Our target is a HotDog ACOT-type domain-containing protein from Aerococcus. The site joins a stretch near its N-terminus with a strand, loop and helical region much later in the chain, and our binder is a nanobody.

Here is the target: MKKEAIVMKHCKETRVVQTHRIMPQETNSFGNMFGGQLLSLVDNSASVSASRMSRTVVMTAAMDKMNFLAPLPENDSVCVESFVSGVGKKSCEVFVKVLGEHLATGERYIAATSFMTFVAITDDPDFRMPEIVADSEEEAMICSGYDQRRQERLSQRQADQALHEKLTKQVFWLDEDYYKSGN

And here is the starting nanobody: QVQLQESGGGLVQAGGSLRLSCTTSSFTIRYVAMSWFRQAPGEEREFVGAIIGLDGITDYADSVKGRFTISRDNAKNTFYLQMNSLKTEDTAVYYCAASSNLSNYRSGEYVYWGQGTQVTVSS

In silico complex, binder last:
């Protein structure tokens, strides 16, 4: 019987940590980081984690809801941590945790969390994501929930398909018929 | 490089008992699915039992239920198979296996295999 070698990576091999100080131009009129700015940091960090896992070009396939748990005020630091938390054949899930720190006191807080899904872009029919294994209790807890989160994502995608098929590609500013007979 | 080290195999009379051990320094066994498989000469490798993840849920093949018990000592990072009421058909090489897939540990899609330890049950 032929025994195939299976590649395994530890969560820490995919871990990305990015820390940066929140500057005024990154904040809204209340002095808190724009959500879009935070999402950009999250996507950047997670895509690097996914690339470390697959060693291919990757494409973002999904972003689960982002849980915004606390504001990120000007002059705090923001630290985005990500690691691969689960794999399919050509896909991986990346967990993202966003930590804030009040720089004057050193007090830290969790500002946001999310899960992102990436797909490896490759023509290799034999490609398979490595297996992923945790090194800490937090990593193990997050990884253990992967199968349920994947099932929920698949179910939601199916539920949304009918809506997506009914959406028009018409644009109201270019097509006189978009509001025909009413507006 | 991952190394799973089995021990505790040997020769035993039918009706007797043995305890197999498996240890590693490469990862924390509590975070994965740890399994025992066995292979008799000329046969395919078959699942014996597993202990899975943080909760330590166990699962056994029908052929060994009630006779074999799986456990682990997380402080020693050691995984055990207690074999009681042994039968001659239990004669096989027993393999320790580890998988990061906590849902599909029976199929033999494991990332890491031990070298095996021989168990021989004489009549």
């Amino acid at each position: 019987m032929k025994k195939e070698a299976i590649v395994m990576k530890h969560c820490k091999e995919t871990r990305v940590v990015q820390t940066h100080r929140i500057m005024p131009q990154e904040t809204n009129s209340f002095g808190n980081m724009f959500g879009g700015q935070l999402l950009s940091l999250v996507d950047n960090s997670a895509s690097v984690s996914a690339s470390r896992m697959s060693r291919t070009v990757v494409m973002t396939a999904a972003m689960d809801k982002m849980n915004f748990l606390a504001p990120l005020p000007e002059n705090d630091s923001v630290c985005v941590e990500s690691f691969v938390s689960g794999v399919g054949k050509k896909s991986c899930e990346v967990f993202v945790k966003v930590l804030g720190e009040h720089l004057a006191t050193g007090e830290r807080y969790i500002a946001a969390t999310s899960f992102m899904t990436f797909v490896a872009i490759t023509d290799d029919p034999d490609f398979r994501m490595p297996e992923i294994v945790a090194d800490s209790e937090e990593e193990a807890m997050i990884c253990s929930g992967y199968d349920q989160r994947r099932q929920e994502r698949l179910s939601q995608r199916q539920a949304d398909q009918a809506l997506h098929e009914k959406l028009t590609k018409q644009v109201f500013w270019l097509d006189e018929d978009y509001y025909k007979s009413g507006n | 490089q991952v190394q799973l080290q089995e021990s505790g195999g040997g020769l035993v009379q039918a009706g007797g008992s043995l305890r197999l051990s498996c240890t590693t320094s490469s990862f924390t066994i509590r975070y994965v699915a740890m399994s025992w498989f066995r292979q008799a000469p000329g046969e395919e490798r078959e699942f014996v039992g597993a202990i899975i993840g943080l909760d330590g849920i166990t699962d056994y093949a029908d052929s060994v239920k009630g006779r074999f018990t799986i456990s682990r000592d997380n402080a020693k990072n050691t995984f055990y198979l207690q074999m009681n009421s042994l039968k001659t058909e239990d004669t096989a090489v027993y393999y320790c296996a580890a998988s990061s897939n906590l849902s599909n540990y029976r199929s033999g899609e494991y990332v890491y295999w031990g070298q095996g330890t021989q168990v021989t049950v004489s009549s």

Every structure and outcome you will see is a model's prediction, plausible but untested by experiment. Numbering runs sequentially along each chain, without an antibody scheme. Each trial makes swaps in the baseline, our best design so far.

We begin in CDR3 with N104→R + Y110→L, where neither old residue has a steady target contact. The pair is expected to help, and both swaps enter the baseline. L110 now rests against target I6 and R128, while R104 has no steady partner. Leucine may fit that surface better, though this trial cannot divide the credit.

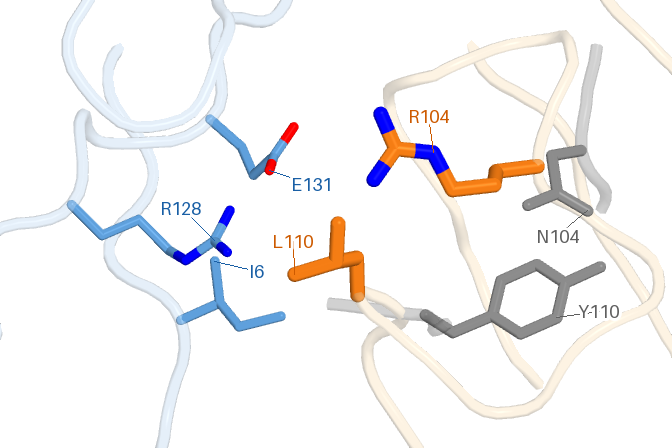
N104→R + Y110→L near target I6, R128 and E131, with the old binder overlaid on the new pose, old side chains gray, new ones orange and target residues blue. In every panel, a dashed line is a polar contact in that particular model; a bond that most other predictions lack is treated as absent in the text.

Next is S26→G in CDR1, where the serine's backbone hydrogen-bonds to target H10. This is predicted to be deleterious, so serine stays. The bond survives, but binder F27 loses contact with target M8, perhaps because glycine loosens the loop.

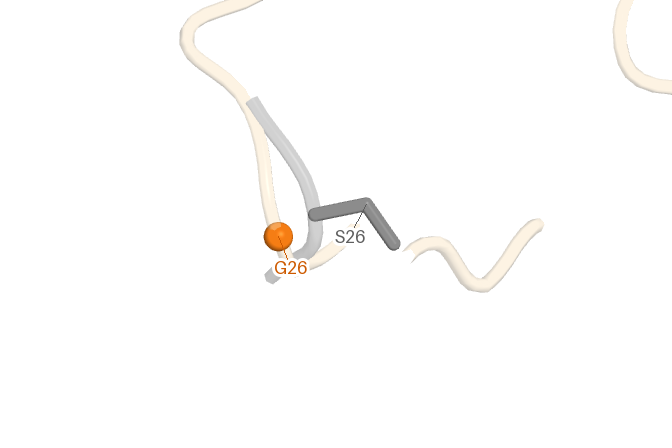
S26→G in the binder.

Now consider L102→S, replacing a CDR3 leucine that lies against target S144. The variant is predicted to bind more weakly, and we keep leucine. Serine only grazes target D147 and is probably too small to cover the same surface.

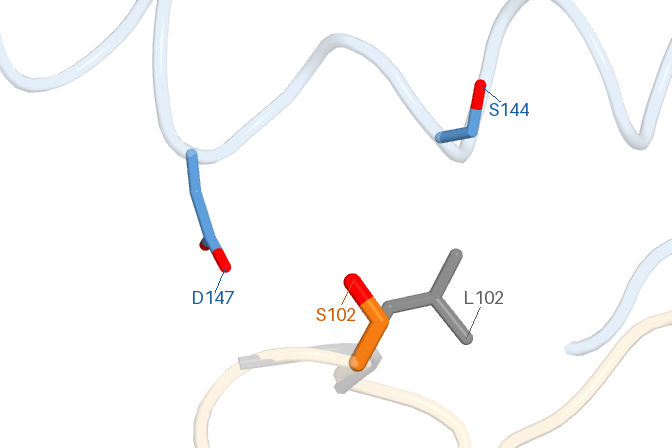
L102→S with target S144 and D147.

Trial four combines Y31→K + G108→E. In CDR1, Y31 lies across target A134, D135, S136, E137 and A140 and hydrogen-bonds to the E137 backbone; G108 in CDR3 has no steady contact. By the model, this variant is far less likely to bind, and we drop it. It cannot be placed reliably on the target. Losing the ring's broad contact is a plausible cause, but the glutamate could contribute.

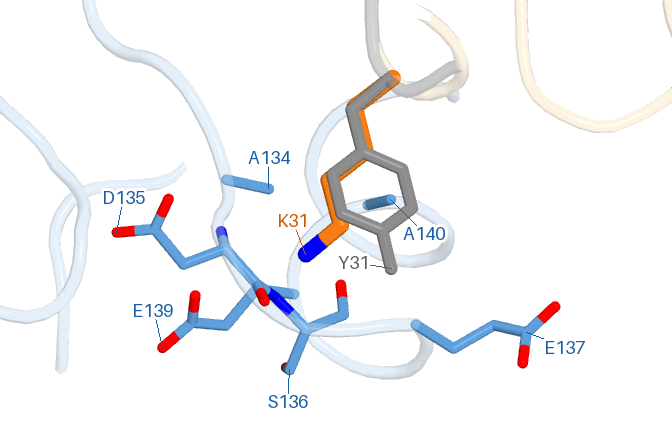
Y31→K overlaid on the earlier pose, near target A134 through E137, E139 and A140.

What about L54→N in CDR2? This leucine sits against target helix residues A140 and M141. The swap is expected to hurt badly, so the baseline stands. No dependable binding arrangement emerges, probably because a polar amide suits that greasy patch poorly.

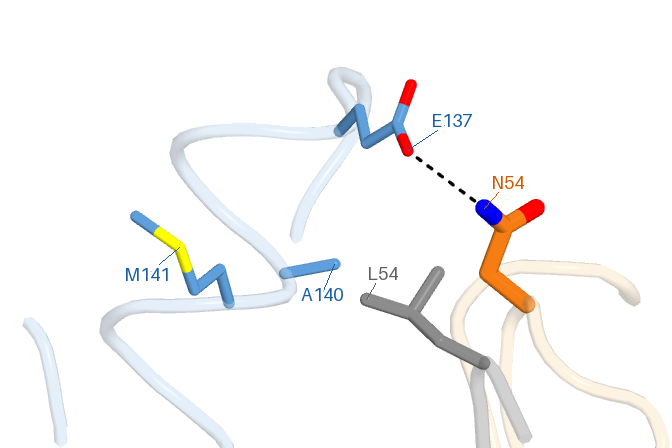
L54→N beside target E137, A140 and M141.

With Y31→S + L102→F, we change the tyrosine spanning the target's loop and helix, and the leucine on target S144. The pair is predicted to be strongly deleterious and is set aside. The model finds no convincing placement. Serine may be too small, phenylalanine too bulky, or both.

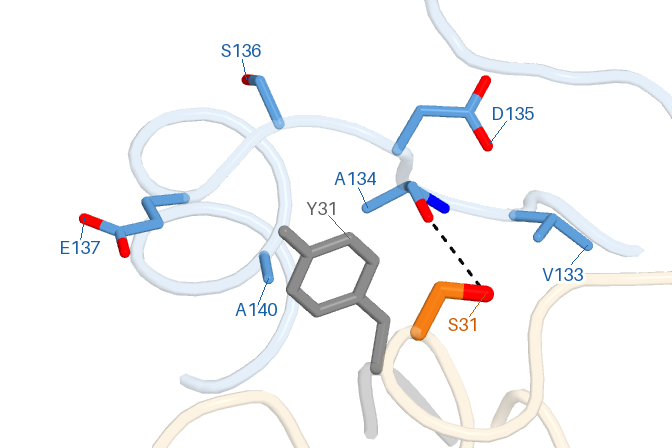
Y31→S with target V133 through E137 and A140.

Then comes R30→G + Y112→V. R30 in CDR1 forms a salt bridge with target E137; Y112 in CDR3 touches target I6 and M8 and hydrogen-bonds to the I6 backbone. Predicted binding weakens, and we keep neither swap. The salt bridge disappears, V112 retains only M8, and binder F27 leaves M8. A new hydrogen bond from binder S100 to the target I132 backbone apparently cannot compensate.

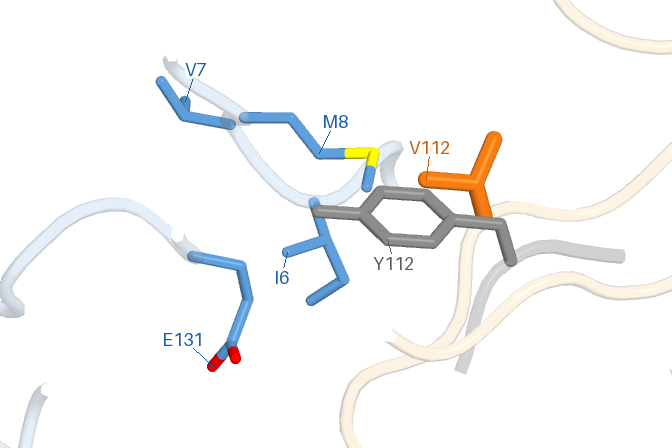
Y112→V near target I6, V7, M8 and E131.

Trial eight is L102→F + L110→M. The first leucine meets target S144, the second I6 and R128. This is expected to hurt, so both stay. F102 still reaches S144 and binder S100 bonds to the target I132 backbone, but M110 has no steady contact, which may explain the cost. Since F102 permits a bound pose here, Y31→S looks the likelier culprit in trial six.

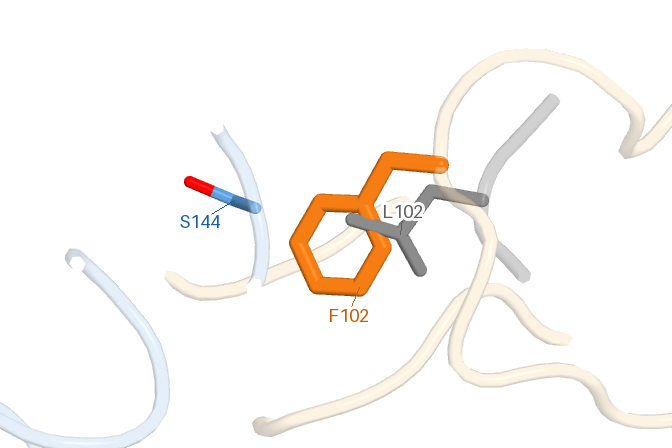
L102→F beside target S144.

Now take L54→E + N101→Y. L54 covers target A140 and M141, while N101 in CDR3 just brushes target D147. The variant is predicted to bind far more weakly and is discarded. Its position on the target is uncertain. A charge on the nonpolar patch could be costly, echoing asparagine there, although we cannot exclude the tyrosine.

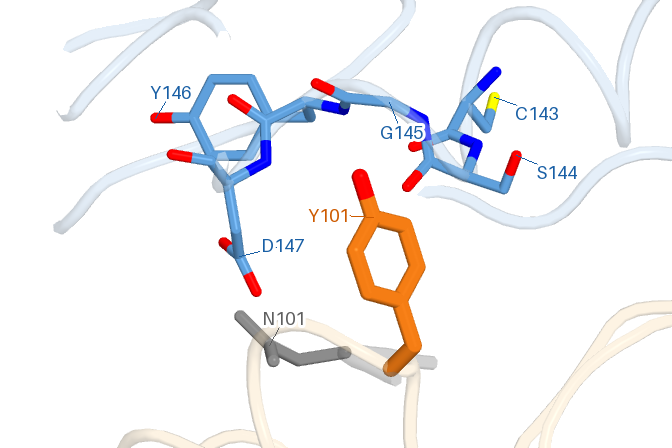
N101→Y overlaid on the earlier pose, near target C143 through D147.

Our next trial is L102→I + Y112→W, changing the leucine on target S144 and the tyrosine on target I6 and M8. This is predicted to be beneficial and becomes the baseline. I102 keeps S144, and W112 contacts target M8, E131 and V133 while giving up I6. Binder S103 settles against target D147, and binder F27 leaves M8. The larger ring may bridge the two parts of the site better, but neither swap is tested alone.

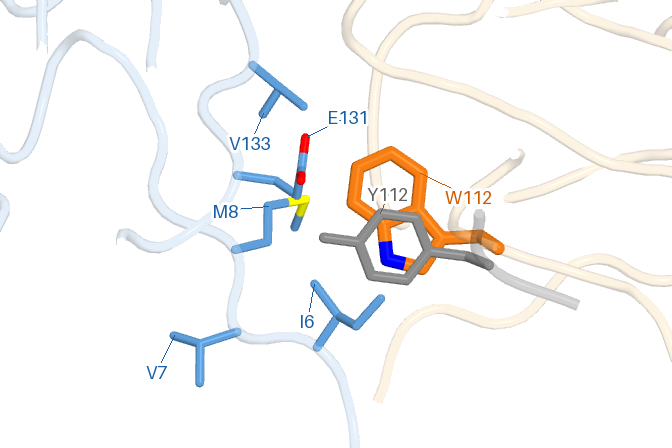
Y112→W among target I6, V7, M8, E131 and V133.

We turn to Y31→T + R104→Q. Y31 has its broad contact around target E137, and R104 has no steady partner. The pair is expected to hurt greatly, and we leave it behind. T31 touches only target A134 and A140, bonding to the A134 backbone, while Q104 makes no lasting contact. The smaller footprint suggests that threonine cannot stand in for a ring.

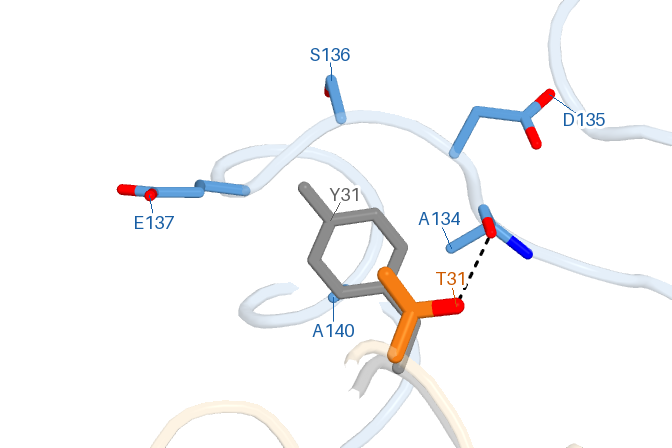
Y31→T with target A134 through E137 and A140.

How about S100→P, removing a CDR3 serine that hydrogen-bonds to target E131? The variant is predicted to bind more tightly, so proline joins the baseline. It rests against E131, and binder W112 gains packing and a backbone hydrogen bond at target I6, although binder V111 leaves I6 and E131. Proline may hold the loop in a favorable shape.

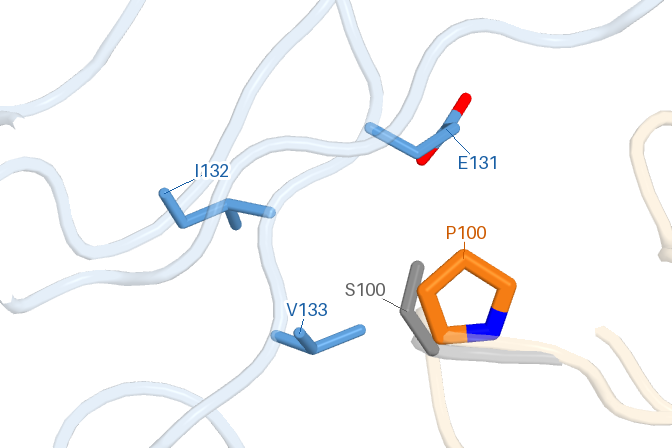
S100→P beside target E131, I132 and V133.

In N101→L + S103→G, both old CDR3 residues meet target D147, the asparagine now by a hydrogen bond and the serine by packing. The model makes this variant much less likely to bind, and both originals stay. Neither replacement holds a contact. Binder V111 regains target E131, but R104 loses a salt bridge it has in the baseline with E131, and W112 loses its bond to target I6. Releasing D147 may unsettle the whole loop.

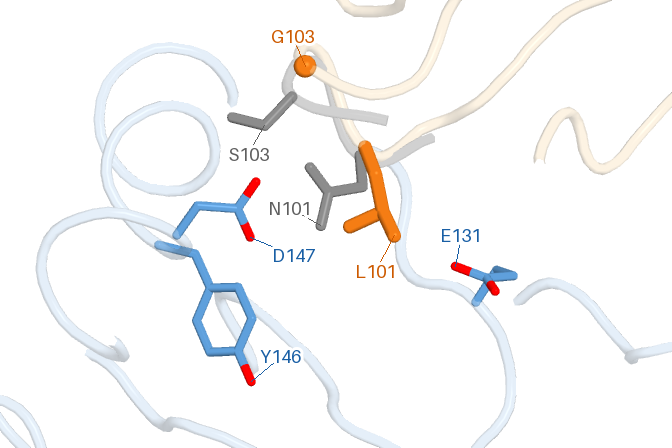
N101→L + S103→G near target E131, Y146 and D147.

Trial fourteen, R104→N, restores the starting residue where arginine now pairs with target E131. This is predicted to be deleterious, so we retain arginine. The shorter, neutral asparagine finds no steady partner, suggesting that reach and positive charge matter in this baseline.

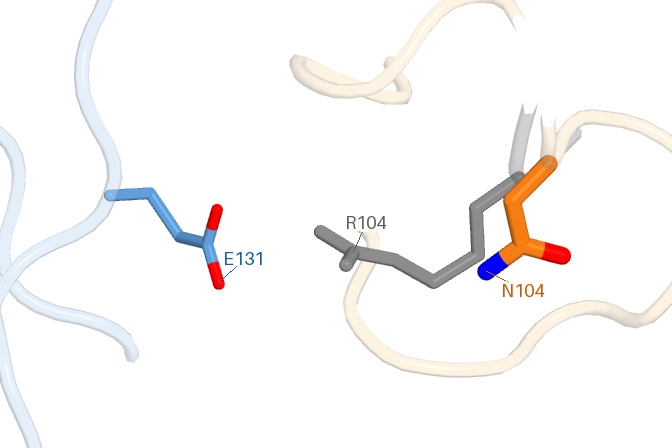
R104→N with target E131.

Next we have S26→F + S103→N. S26 bonds through its backbone to target H10, and S103 leans on target D147. The pair is expected to hurt and is not kept. F26 preserves its bond, N103 hydrogen-bonds to D147, and binder R104 switches from target E131 to D147. Binder V111 gains target I6 and E131 as W112 loses I6. The rearrangement may cost more than the new bonds return.

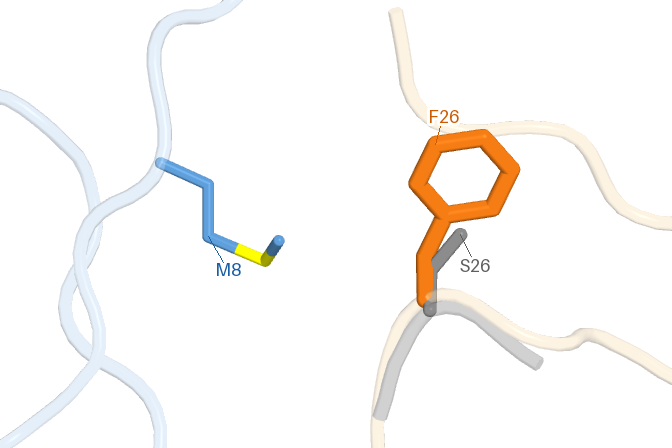
S26→F near target M8.

Consider L54→F + W112→Y. The leucine covers target A140 and M141; the tryptophan spans target I6, M8, E131 and V133. Weaker binding is predicted, and the baseline holds. F54 has no stable contact, while Y112 keeps M8, E131 and the I6 backbone bond. Binder F27, P100 and S103 gain interactions with target M8, V133 and D147 respectively, apparently too little to offset the lost packing.

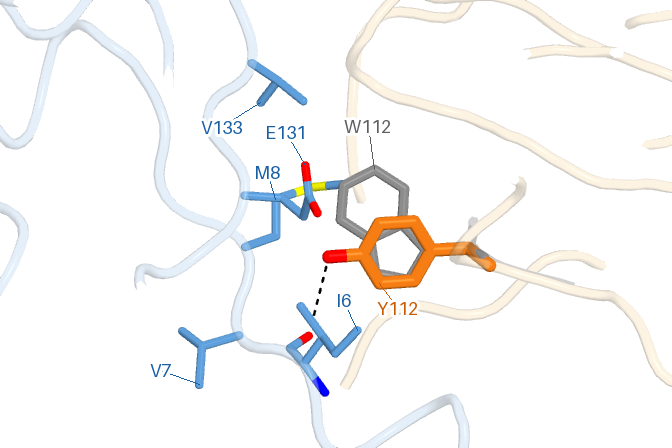
W112→Y among target I6, V7, M8, E131 and V133.

With Y31→F + I102→V, we trim the tyrosine bonded to the target E137 backbone and the isoleucine on target S144. By the model, this is less likely to bind, so neither swap is kept. Both replacements preserve their packing, but that hydrogen bond goes. Binder R104 again moves to target D147, V111 gains target I6 and E131, and W112 leaves I6. The missing hydroxyl may matter, though valine could share the blame.

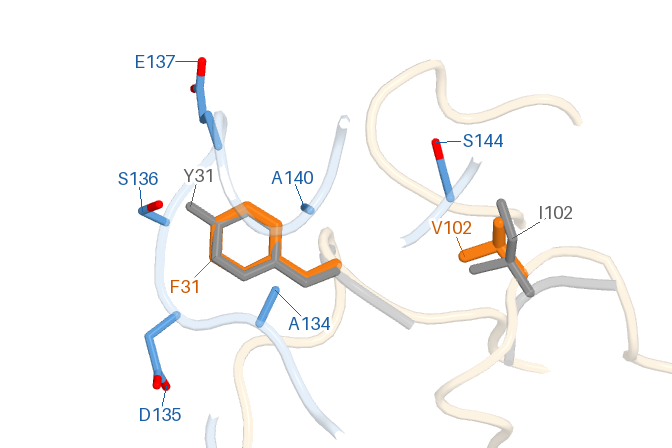
Y31→F + I102→V with target A134 through E137, A140 and S144.

Our best design therefore carries S100→P + L102→I + N104→R + Y110→L + Y112→W. It is predicted to bind far more tightly than the start, and the model is confident in its interface.

Here is its sequence: QVQLQESGGGLVQAGGSLRLSCTTSSFTIRYVAMSWFRQAPGEEREFVGAIIGLDGITDYADSVKGRFTISRDNAKNTFYLQMNSLKTEDTAVYYCAASPNISRYRSGELVWWGQGTQVTVSS

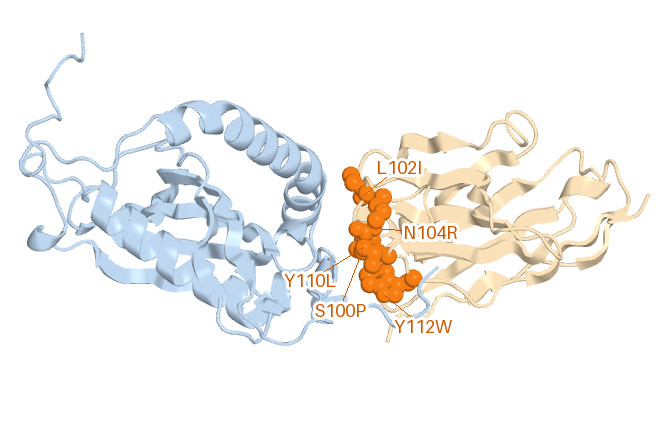
The whole final complex, with the target pale blue, the binder pale orange and side chains that differ from the start as orange spheres.

So what does this target want? In the binder's CDR1 and CDR2, the predictions favor tyrosine at 31 across the target's loop and helix, arginine at 30 opposite E137, and leucine at 54 on A140 and M141. Serine is preferred at 26, even though its bond to target H10 uses the backbone.

In CDR3, they favor proline at 100, arginine at 104 for target E131, and asparagine at 101 with serine at 103 for D147. They also favor isoleucine or leucine at 102 against S144, leucine at 110 against R128, and tryptophan at 112 spanning I6, M8, E131 and V133, although several of these preferences rest on paired swaps.

Above all, the predictions argue against losing the ring at binder position 31, putting a polar or charged side chain at 54, or stripping away the polar partners of target D147.